# Antibody mutations against a Sphingomonas PqqD family chaperone

An arginine sits between two glutamates along a helical stretch of the target, the HPr-rel-A system PqqD family peptide chaperone from Sphingomonas. A hydrophobic patch and an acidic loop complete the site. All structures and outcomes here are computed, and none has been measured.

Target: MAPLPHFRAEPYAVHPVIATADDMTLLFHRASGETHLLAAPMPDMLELLGEAPDTAAGLTARLCDRLGIAVDEEAGTVVSHRLAELEAAGLVWRD

Starting antibody Fv: VH: QVQLVESGGGLVQPGGSLRLSCAASGLTISKQDMNWVRQAPGKGLEWVSVIFKGGSTNYADSVKGRFTISRHNSKNTLYLEMNSLRPEDTAVYYCARANRLLKRAMDVWGQGTTVTVSS VL: DIQLTQSPSSLSASVGDRVTITCQASQDISKFLNWYQQKPGKAPKLLIYDATRLRTGVPSRFSASGSGTDFTFTISSLQPEDIATYYCQHGHGSSSSPVTFGGGTKVEIK

Predicted structure:
Amino acid sequence: MAPLPHFRAEPYAVHPVIATADDMTLLFHRASGETHLLAAPMPDMLELLGEAPDTAAGLTARLCDRLGIAVDEEAGTVVSHRLAELEAAGLVWRD
Amino acid sequence: QVQLVESGGGLVQPGGSLRLSCAASGLTISKQDMNWVRQAPGKGLEWVSVIFKGGSTNYADSVKGRFTISRHNSKNTLYLEMNSLRPEDTAVYYCARANRLLKRAMDVWGQGTTVTVSS
Amino acid sequence: DIQLTQSPSSLSASVGDRVTITCQASQDISKFLNWYQQKPGKAPKLLIYDATRLRTGVPSRFSASGSGTDFTFTISSLQPEDIATYYCQHGHGSSSSPVTFGGGTKVEIK
Repeated sequence: MAPLPHFRAEPYAVHPVIATADDMTLLFHRASGETHLLAAPMPDMLELLGEAPDTAAGLTARLCDRLGIAVDEEAGTVVSHRLAELEAAGLVWRD
Repeated sequence: QVQLVESGGGLVQPGGSLRLSCAASGLTISKQDMNWVRQAPGKGLEWVSVIFKGGSTNYADSVKGRFTISRHNSKNTLYLEMNSLRPEDTAVYYCARANRLLKRAMDVWGQGTTVTVSS
Repeated sequence: DIQLTQSPSSLSASVGDRVTITCQASQDISKFLNWYQQKPGKAPKLLIYDATRLRTGVPSRFSASGSGTDFTFTISSLQPEDIATYYCQHGHGSSSSPVTFGGGTKVEIK
């Protein structure tokens, strides 16, 4: 049986943060030369994956702990959706 | 299992003071963006104040200088200290958690506590 | 500051009717708009966040659409338990984005 995929990101500190507003972070991705507009909780997700890769479920638990909220099915769904967005943007990849 | 319970409402005279409490269970207040939202009788929702996860605060213009939001982390309790109360402050006061996972939508609300400012 | 204008302020409809509520923002707010239901005597309840995303456990007859300045909330087939006031909301409480609620739309059954 194949193991669940682990998601990875570069260490967060390597990304220049150009600006923050209440709802959004404007982030420059040096490797691609692209600028990304990220809504919460995506910056936290990048930071956590930059510290250590994880499965979607593992990331959900770490994110909920950071945010002080209970882990539930909705949290897992939101994290999976945001991971897909980050992967499509080239900020996250999987094994 | 996440619950917010407000208390401390009552009847006060104009110019009086009152402190509202919001006790939390199933969430850690110090890790949240916590809000007070009020509703005057027969009226809509009006935001009052926020304390952000990092401790910074903000207020609606109508209450600046009179109201103070605070929290006690070991008691897991949010407070709203209200001074120089006016009749227009009469409302049901709700505490609410803004959920950063849900783009800071307010996904947990207490039942409310009633403040009446009247002669 | 952002102003949210809800329309209509009230409506009456029959069970089974399609109900549509609009919310207009005074400037482009992208998808940063939420929808709440408040039944008489109760606290508000979050139904929809991020303009279009339905919360887990909210019945599928509720939906919403929009981005920018024009937002729509829809009940596809009104039920008796949907009697409530509905609010749109924007903002997080910062000085650049104070929390703003629309004026509310009271929904009644004929």

HC and LC mark the antibody's heavy and light chains; unprefixed residues belong to the target. Numbering is sequential along each chain. Each design mutates the template, the best design so far.

## Design 1: HC Leu102Phe

HC Leu102, in CDR-H3, rests against Glu74. How does phenylalanine compare?

Prediction: The calculation favors it, making this the template. The ring keeps Glu74 and reaches Val78, probably burying more nonpolar surface.

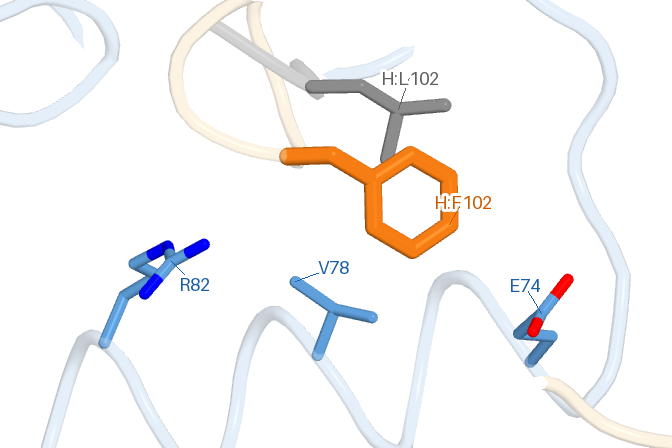
HC Leu102Phe beside Glu74, Val78 and Arg82, with the old side chain gray, the new orange and target residues blue. Dashes in these pictures mark polar contacts in a single prediction; the text counts only contacts that most of the models share.

## Design 2: HC Leu101Ala + LC Thr56Ser

HC Leu101 nestles among Ile69, Ala75 and Val78, while LC Thr56, in CDR-L2, contacts Glu74. What if both shrink?

Prediction: The pair is strongly disfavored. No reliable pose emerges, so lost hydrophobic packing is only a plausible explanation.

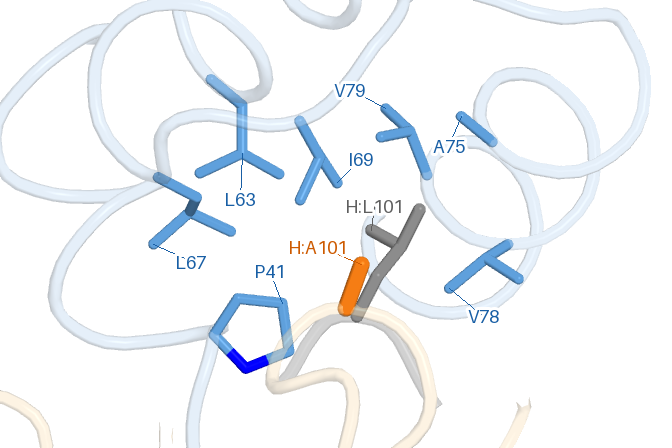
HC Leu101Ala among Ile69, Ala75 and Val78.

## Design 3: HC Arg97Phe + LC Asp50Leu

HC Arg97 grazes Ile69, and LC Asp50 forms a salt bridge with Arg82. What happens when both turn hydrophobic?

Prediction: The calculation strongly disfavors this and cannot place the antibody confidently. Leucine cannot pair with Arg82's charge, which may contribute.

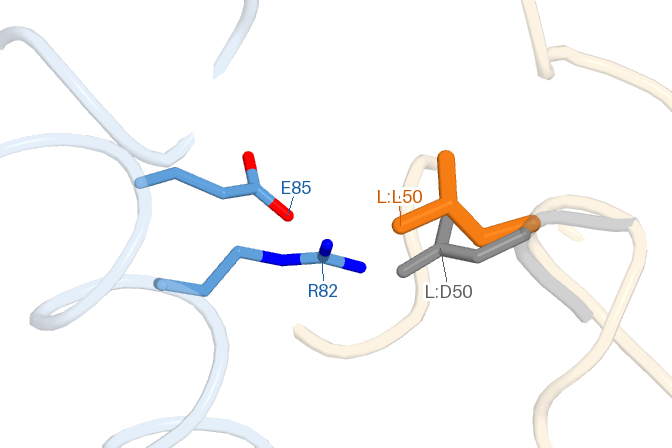
LC Asp50Leu laid onto the template's pose, near Arg82 and Glu85.

## Design 4: LC Asp50Glu + LC Arg53Gln

In CDR-L2, LC Asp50 pairs with Arg82 and LC Arg53 hydrogen-bonds to His81. How do glutamate and glutamine fare?

Prediction: They are disfavored. Glutamate keeps the bridge, but glutamine only brushes His81, and HC Lys103 loses its bridge to Glu85. Either loss could matter.

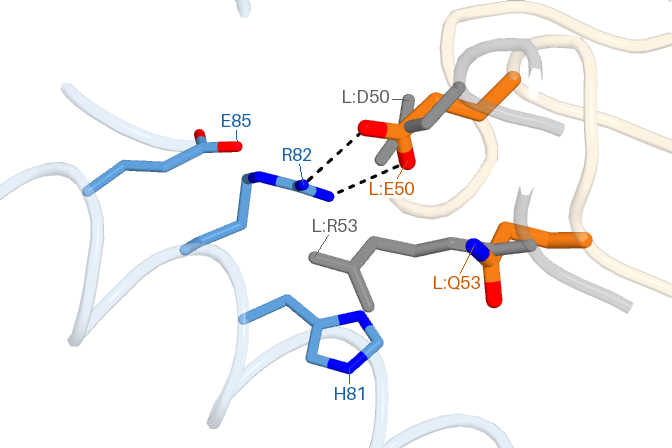
LC Asp50Glu + LC Arg53Gln facing His81, Arg82 and Glu85.

## Design 5: HC Leu101Ile + LC Arg55Ile

HC Leu101 occupies the hydrophobic patch, and LC Arg55 forms a salt bridge with Glu74. What does isoleucine do at both positions?

Prediction: This design is heavily disfavored, with no dependable pose. Altered branching, the missing charge or both may be responsible.

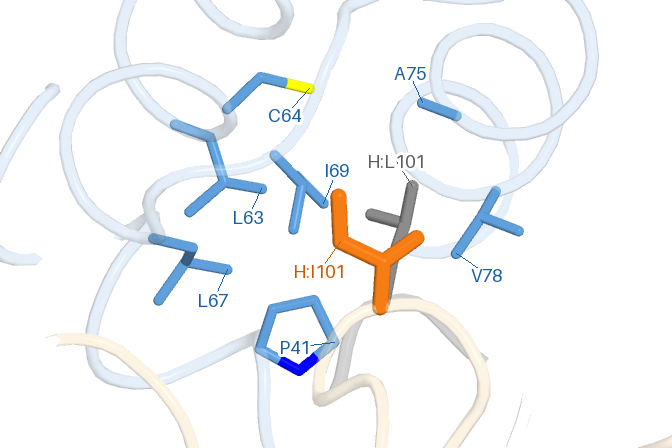
HC Leu101Ile near Leu67, Ile69 and Val78.

## Design 6: HC Lys103Ala + LC Phe32Ile

HC Lys103 pairs with Glu85 but lies against positively charged Arg82. LC Phe32, in CDR-L1, skims Ala39. What follows from smaller side chains?

Prediction: Favored by the calculation, this becomes the template. LC Ile32 meets Asp23 and Met24, and LC Arg53 now pairs with Glu85, though close to Arg82. New packing or removal of lysine's repulsion could explain the gain.

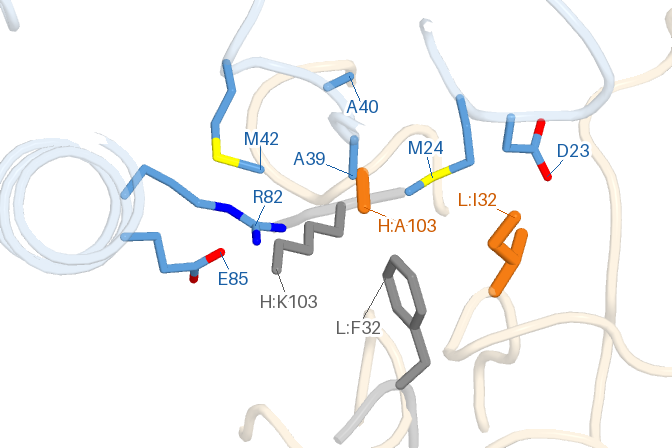
HC Lys103Ala + LC Phe32Ile with Asp23, Met24, Arg82 and Glu85.

## Design 7: HC Asn99Phe + HC Leu101Phe

HC Asn99 scarcely reaches Ile69, while HC Leu101 contacts Ile69, Ala75 and Val78. How does the patch receive two rings?

Prediction: They are strongly disfavored. Both make more contacts, with HC Phe101 adding Leu63, Cys64, Leu67 and Val79. Contacts alone do not explain the result, though crowding might.

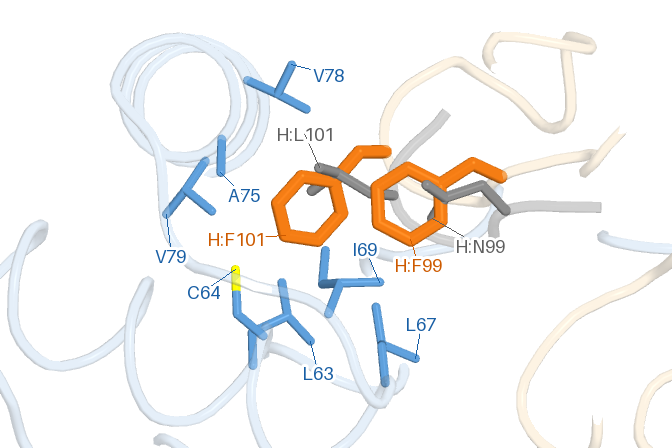
HC Asn99Phe + HC Leu101Phe around Leu63, Leu67, Ile69 and Val78.

## Design 8: LC Thr56Ile

LC Thr56 leans on Glu74 and hydrogen-bonds to it through its own backbone. What does isoleucine change?

Prediction: The calculation has no clear preference, and the template stays. Isoleucine adds contact with Glu73 and keeps the backbone bond, suggesting the hydroxyl is dispensable.

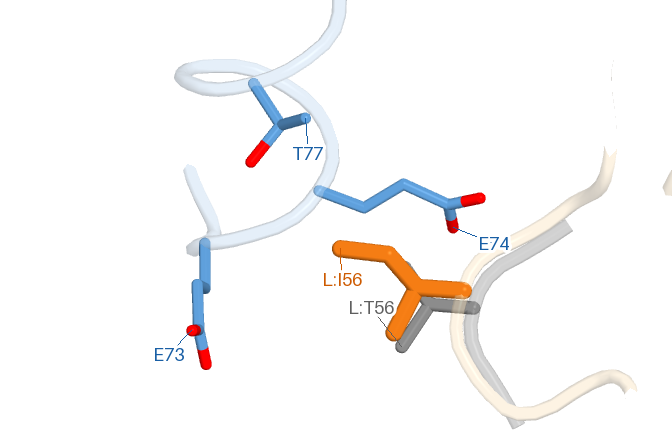
LC Thr56Ile beside Glu73, Glu74 and Thr77.

## Design 9: HC Arg100Ile + LC Arg55Thr

HC Arg100 lies against Leu67, and LC Arg55 pairs with Glu74. What if both lose their charge?

Prediction: The calculation heavily disfavors the pair. Isoleucine adds Ala40, but threonine makes no lasting contact, and LC Ile32 loses its packing. As in design 5, losing the Glu74 bridge is a suspect.

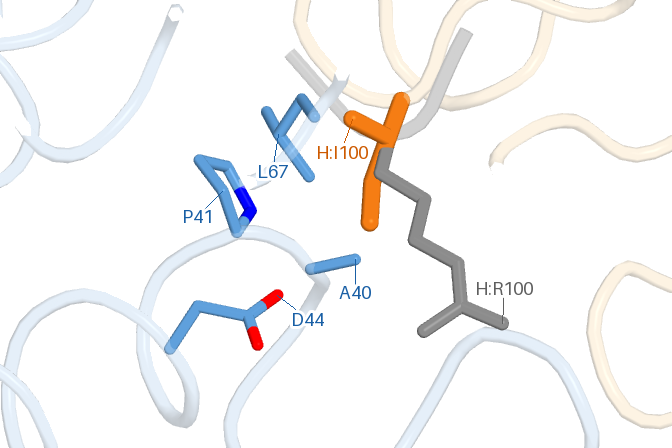
HC Arg100Ile near Ala40, Asp44 and Leu67.

## Design 10: LC Tyr49Met

Framework residue LC Tyr49 lightly touches Val78. How does methionine fare?

Prediction: It is strongly disfavored. Its faint contacts with Glu74 and Val78 do not explain why; the ring may support neighboring loops.

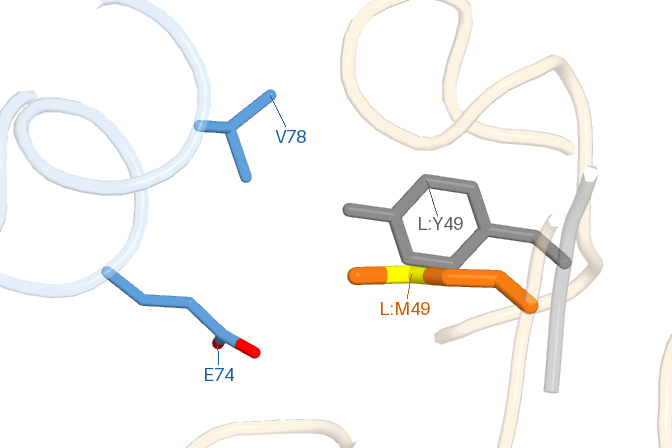
LC Tyr49Met beside Glu74 and Val78.

## Design 11: LC Gly91Arg + LC His92Lys

In CDR-L3, LC Gly91 grazes Asp23, while LC His92 contacts Asp22 and hydrogen-bonds to Asp23. What do two positive charges do here?

Prediction: The combination is disfavored. Arginine gains a salt bridge with Asp23, but lysine loses histidine's packing and hydrogen bonds. Complementary charge apparently cannot replace that fit.

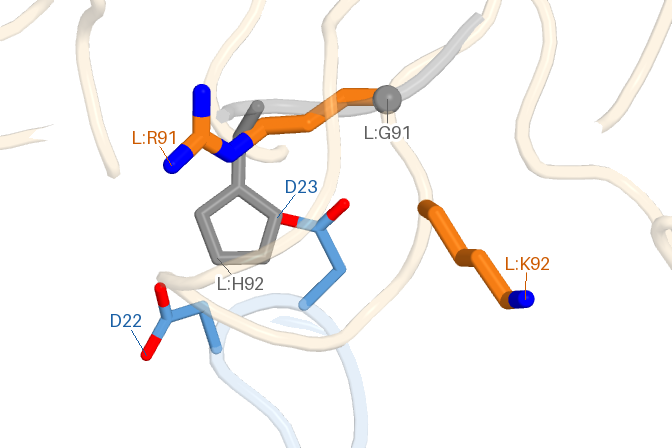
LC Gly91Arg + LC His92Lys near Asp22 and Asp23, with the template laid onto the new pose.

## Design 12: HC Arg97Thr + LC Ser94Asn

HC Arg97 brushes Ile69, and LC Ser94 has no consistent target contact. What comes of replacing both?

Prediction: The pair is neither favored nor disfavored, and is not kept. Threonine loses touch with the target and asparagine just reaches Asp22, so both positions seem peripheral.

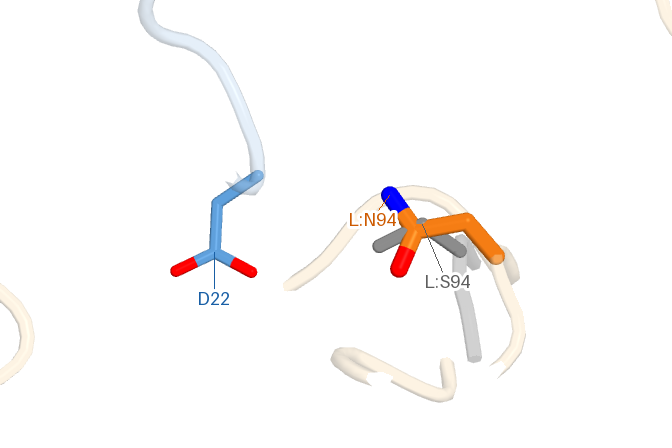
LC Ser94Asn beside Asp22.

## Design 13: HC Arg100Lys + LC Arg53Leu

HC Arg100 contacts Leu67. LC Arg53 bonds with His81 and Glu85 while sitting near Arg82. How do lysine and leucine compare?

Prediction: The calculation favors them, and both enter the template. Lysine keeps Leu67, adds Ala40 and forms a salt bridge with Asp44. Leucine rests on His81 and presumably relieves repulsion from Arg82. Their contributions cannot be separated.

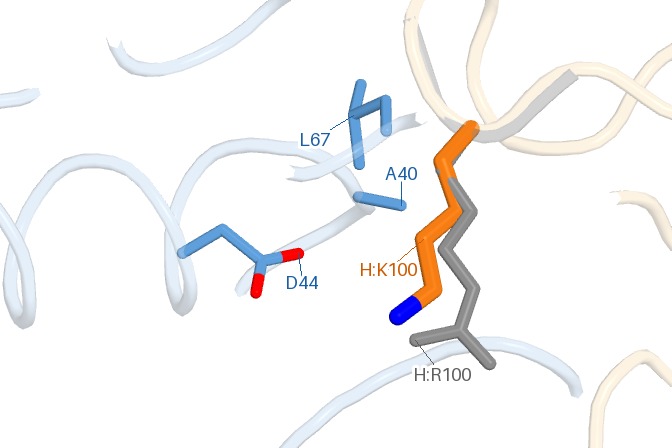
HC Arg100Lys with Ala40, Asp44 and Leu67.

## Design 14: HC Phe102Gly

HC Phe102 covers Glu74 and Val78. What happens without its side chain?

Prediction: Glycine is strongly disfavored. The pose shifts, leaving only glancing contacts here, and HC Lys100 loses Ala40 and Asp44. The ring probably helps seat CDR-H3, which glycine may also loosen.

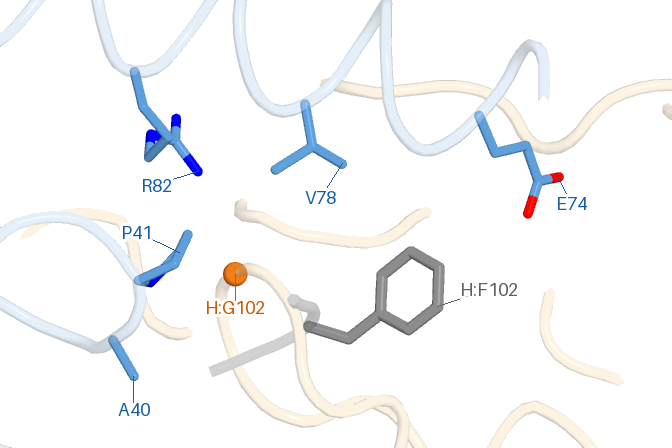
HC Phe102Gly near Glu74, Val78 and Arg82.

## Design 15: LC Ile32Val

LC Ile32 touches Asp22, Asp23 and Met24. Does one carbon fewer matter?

Prediction: The two come out about level, so isoleucine stays. Valine retains Asp23 and Met24, which appears sufficient.

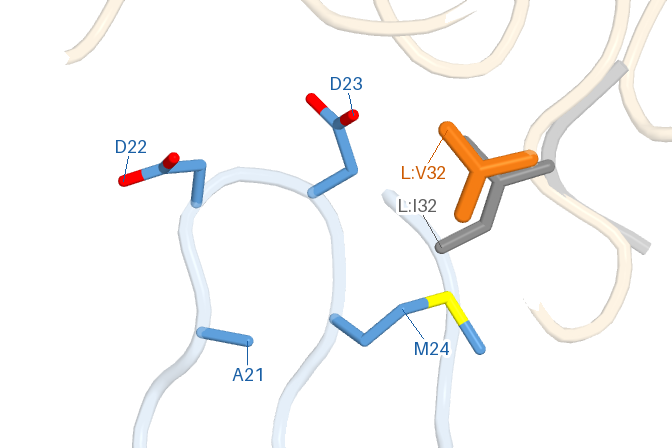
LC Ile32Val beside Asp22, Asp23 and Met24.

## Design 16: LC Ser96Thr

LC Ser96, in CDR-L3, skims Asp22. What does an added methyl do?

Prediction: The calculation is essentially indifferent, and serine stays. Threonine's contact is just as slight, consistent with a position at the rim.

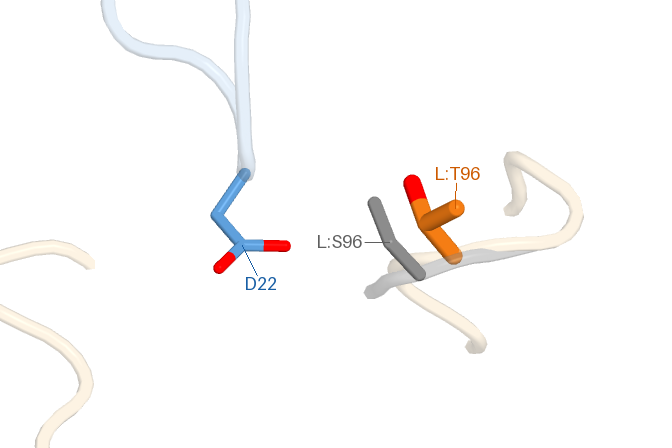
LC Ser96Thr beside Asp22.

## What this target wants

Design 13 is the best overall, strongly favored over the start by the calculation. It carries HC Arg100Lys + HC Leu102Phe + HC Lys103Ala + LC Phe32Ile + LC Arg53Leu.

Final antibody: VH: QVQLVESGGGLVQPGGSLRLSCAASGLTISKQDMNWVRQAPGKGLEWVSVIFKGGSTNYADSVKGRFTISRHNSKNTLYLEMNSLRPEDTAVYYCARANKLFARAMDVWGQGTTVTVSS VL: DIQLTQSPSSLSASVGDRVTITCQASQDISKILNWYQQKPGKAPKLLIYDATLLRTGVPSRFSASGSGTDFTFTISSLQPEDIATYYCQHGHGSSSSPVTFGGGTKVEIK

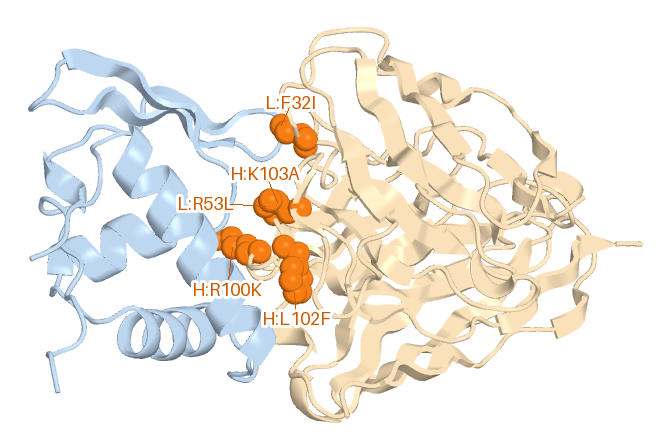
The final complex, with the target pale blue, the antibody pale orange and mutated side chains as orange spheres.

The predictions favor a hydrophobic CDR-H3 center: HC Leu101 against Ile69, Ala75 and Val78, and aromatic HC Phe102 over Glu74 and Val78. Around it, they favor designs with matched charges: HC Lys100 with Asp44, LC Asp50 with Arg82, and LC Arg55 with Glu74. Near His81 and Arg82, the preferred design has uncharged HC Ala103 and LC Leu53. At the acidic loop, it has LC His92 and a branched aliphatic residue, LC Ile32, for which valine does about as well.

The predictions argue against removing the rings of HC Phe102 or LC Tyr49. Every design replacing HC Leu101, LC Asp50, LC Arg55 or LC His92 is also disfavored, although each carries a second mutation. Extra bulk in the hydrophobic patch and extra positive charge at the acidic loop do not guarantee stronger predicted binding.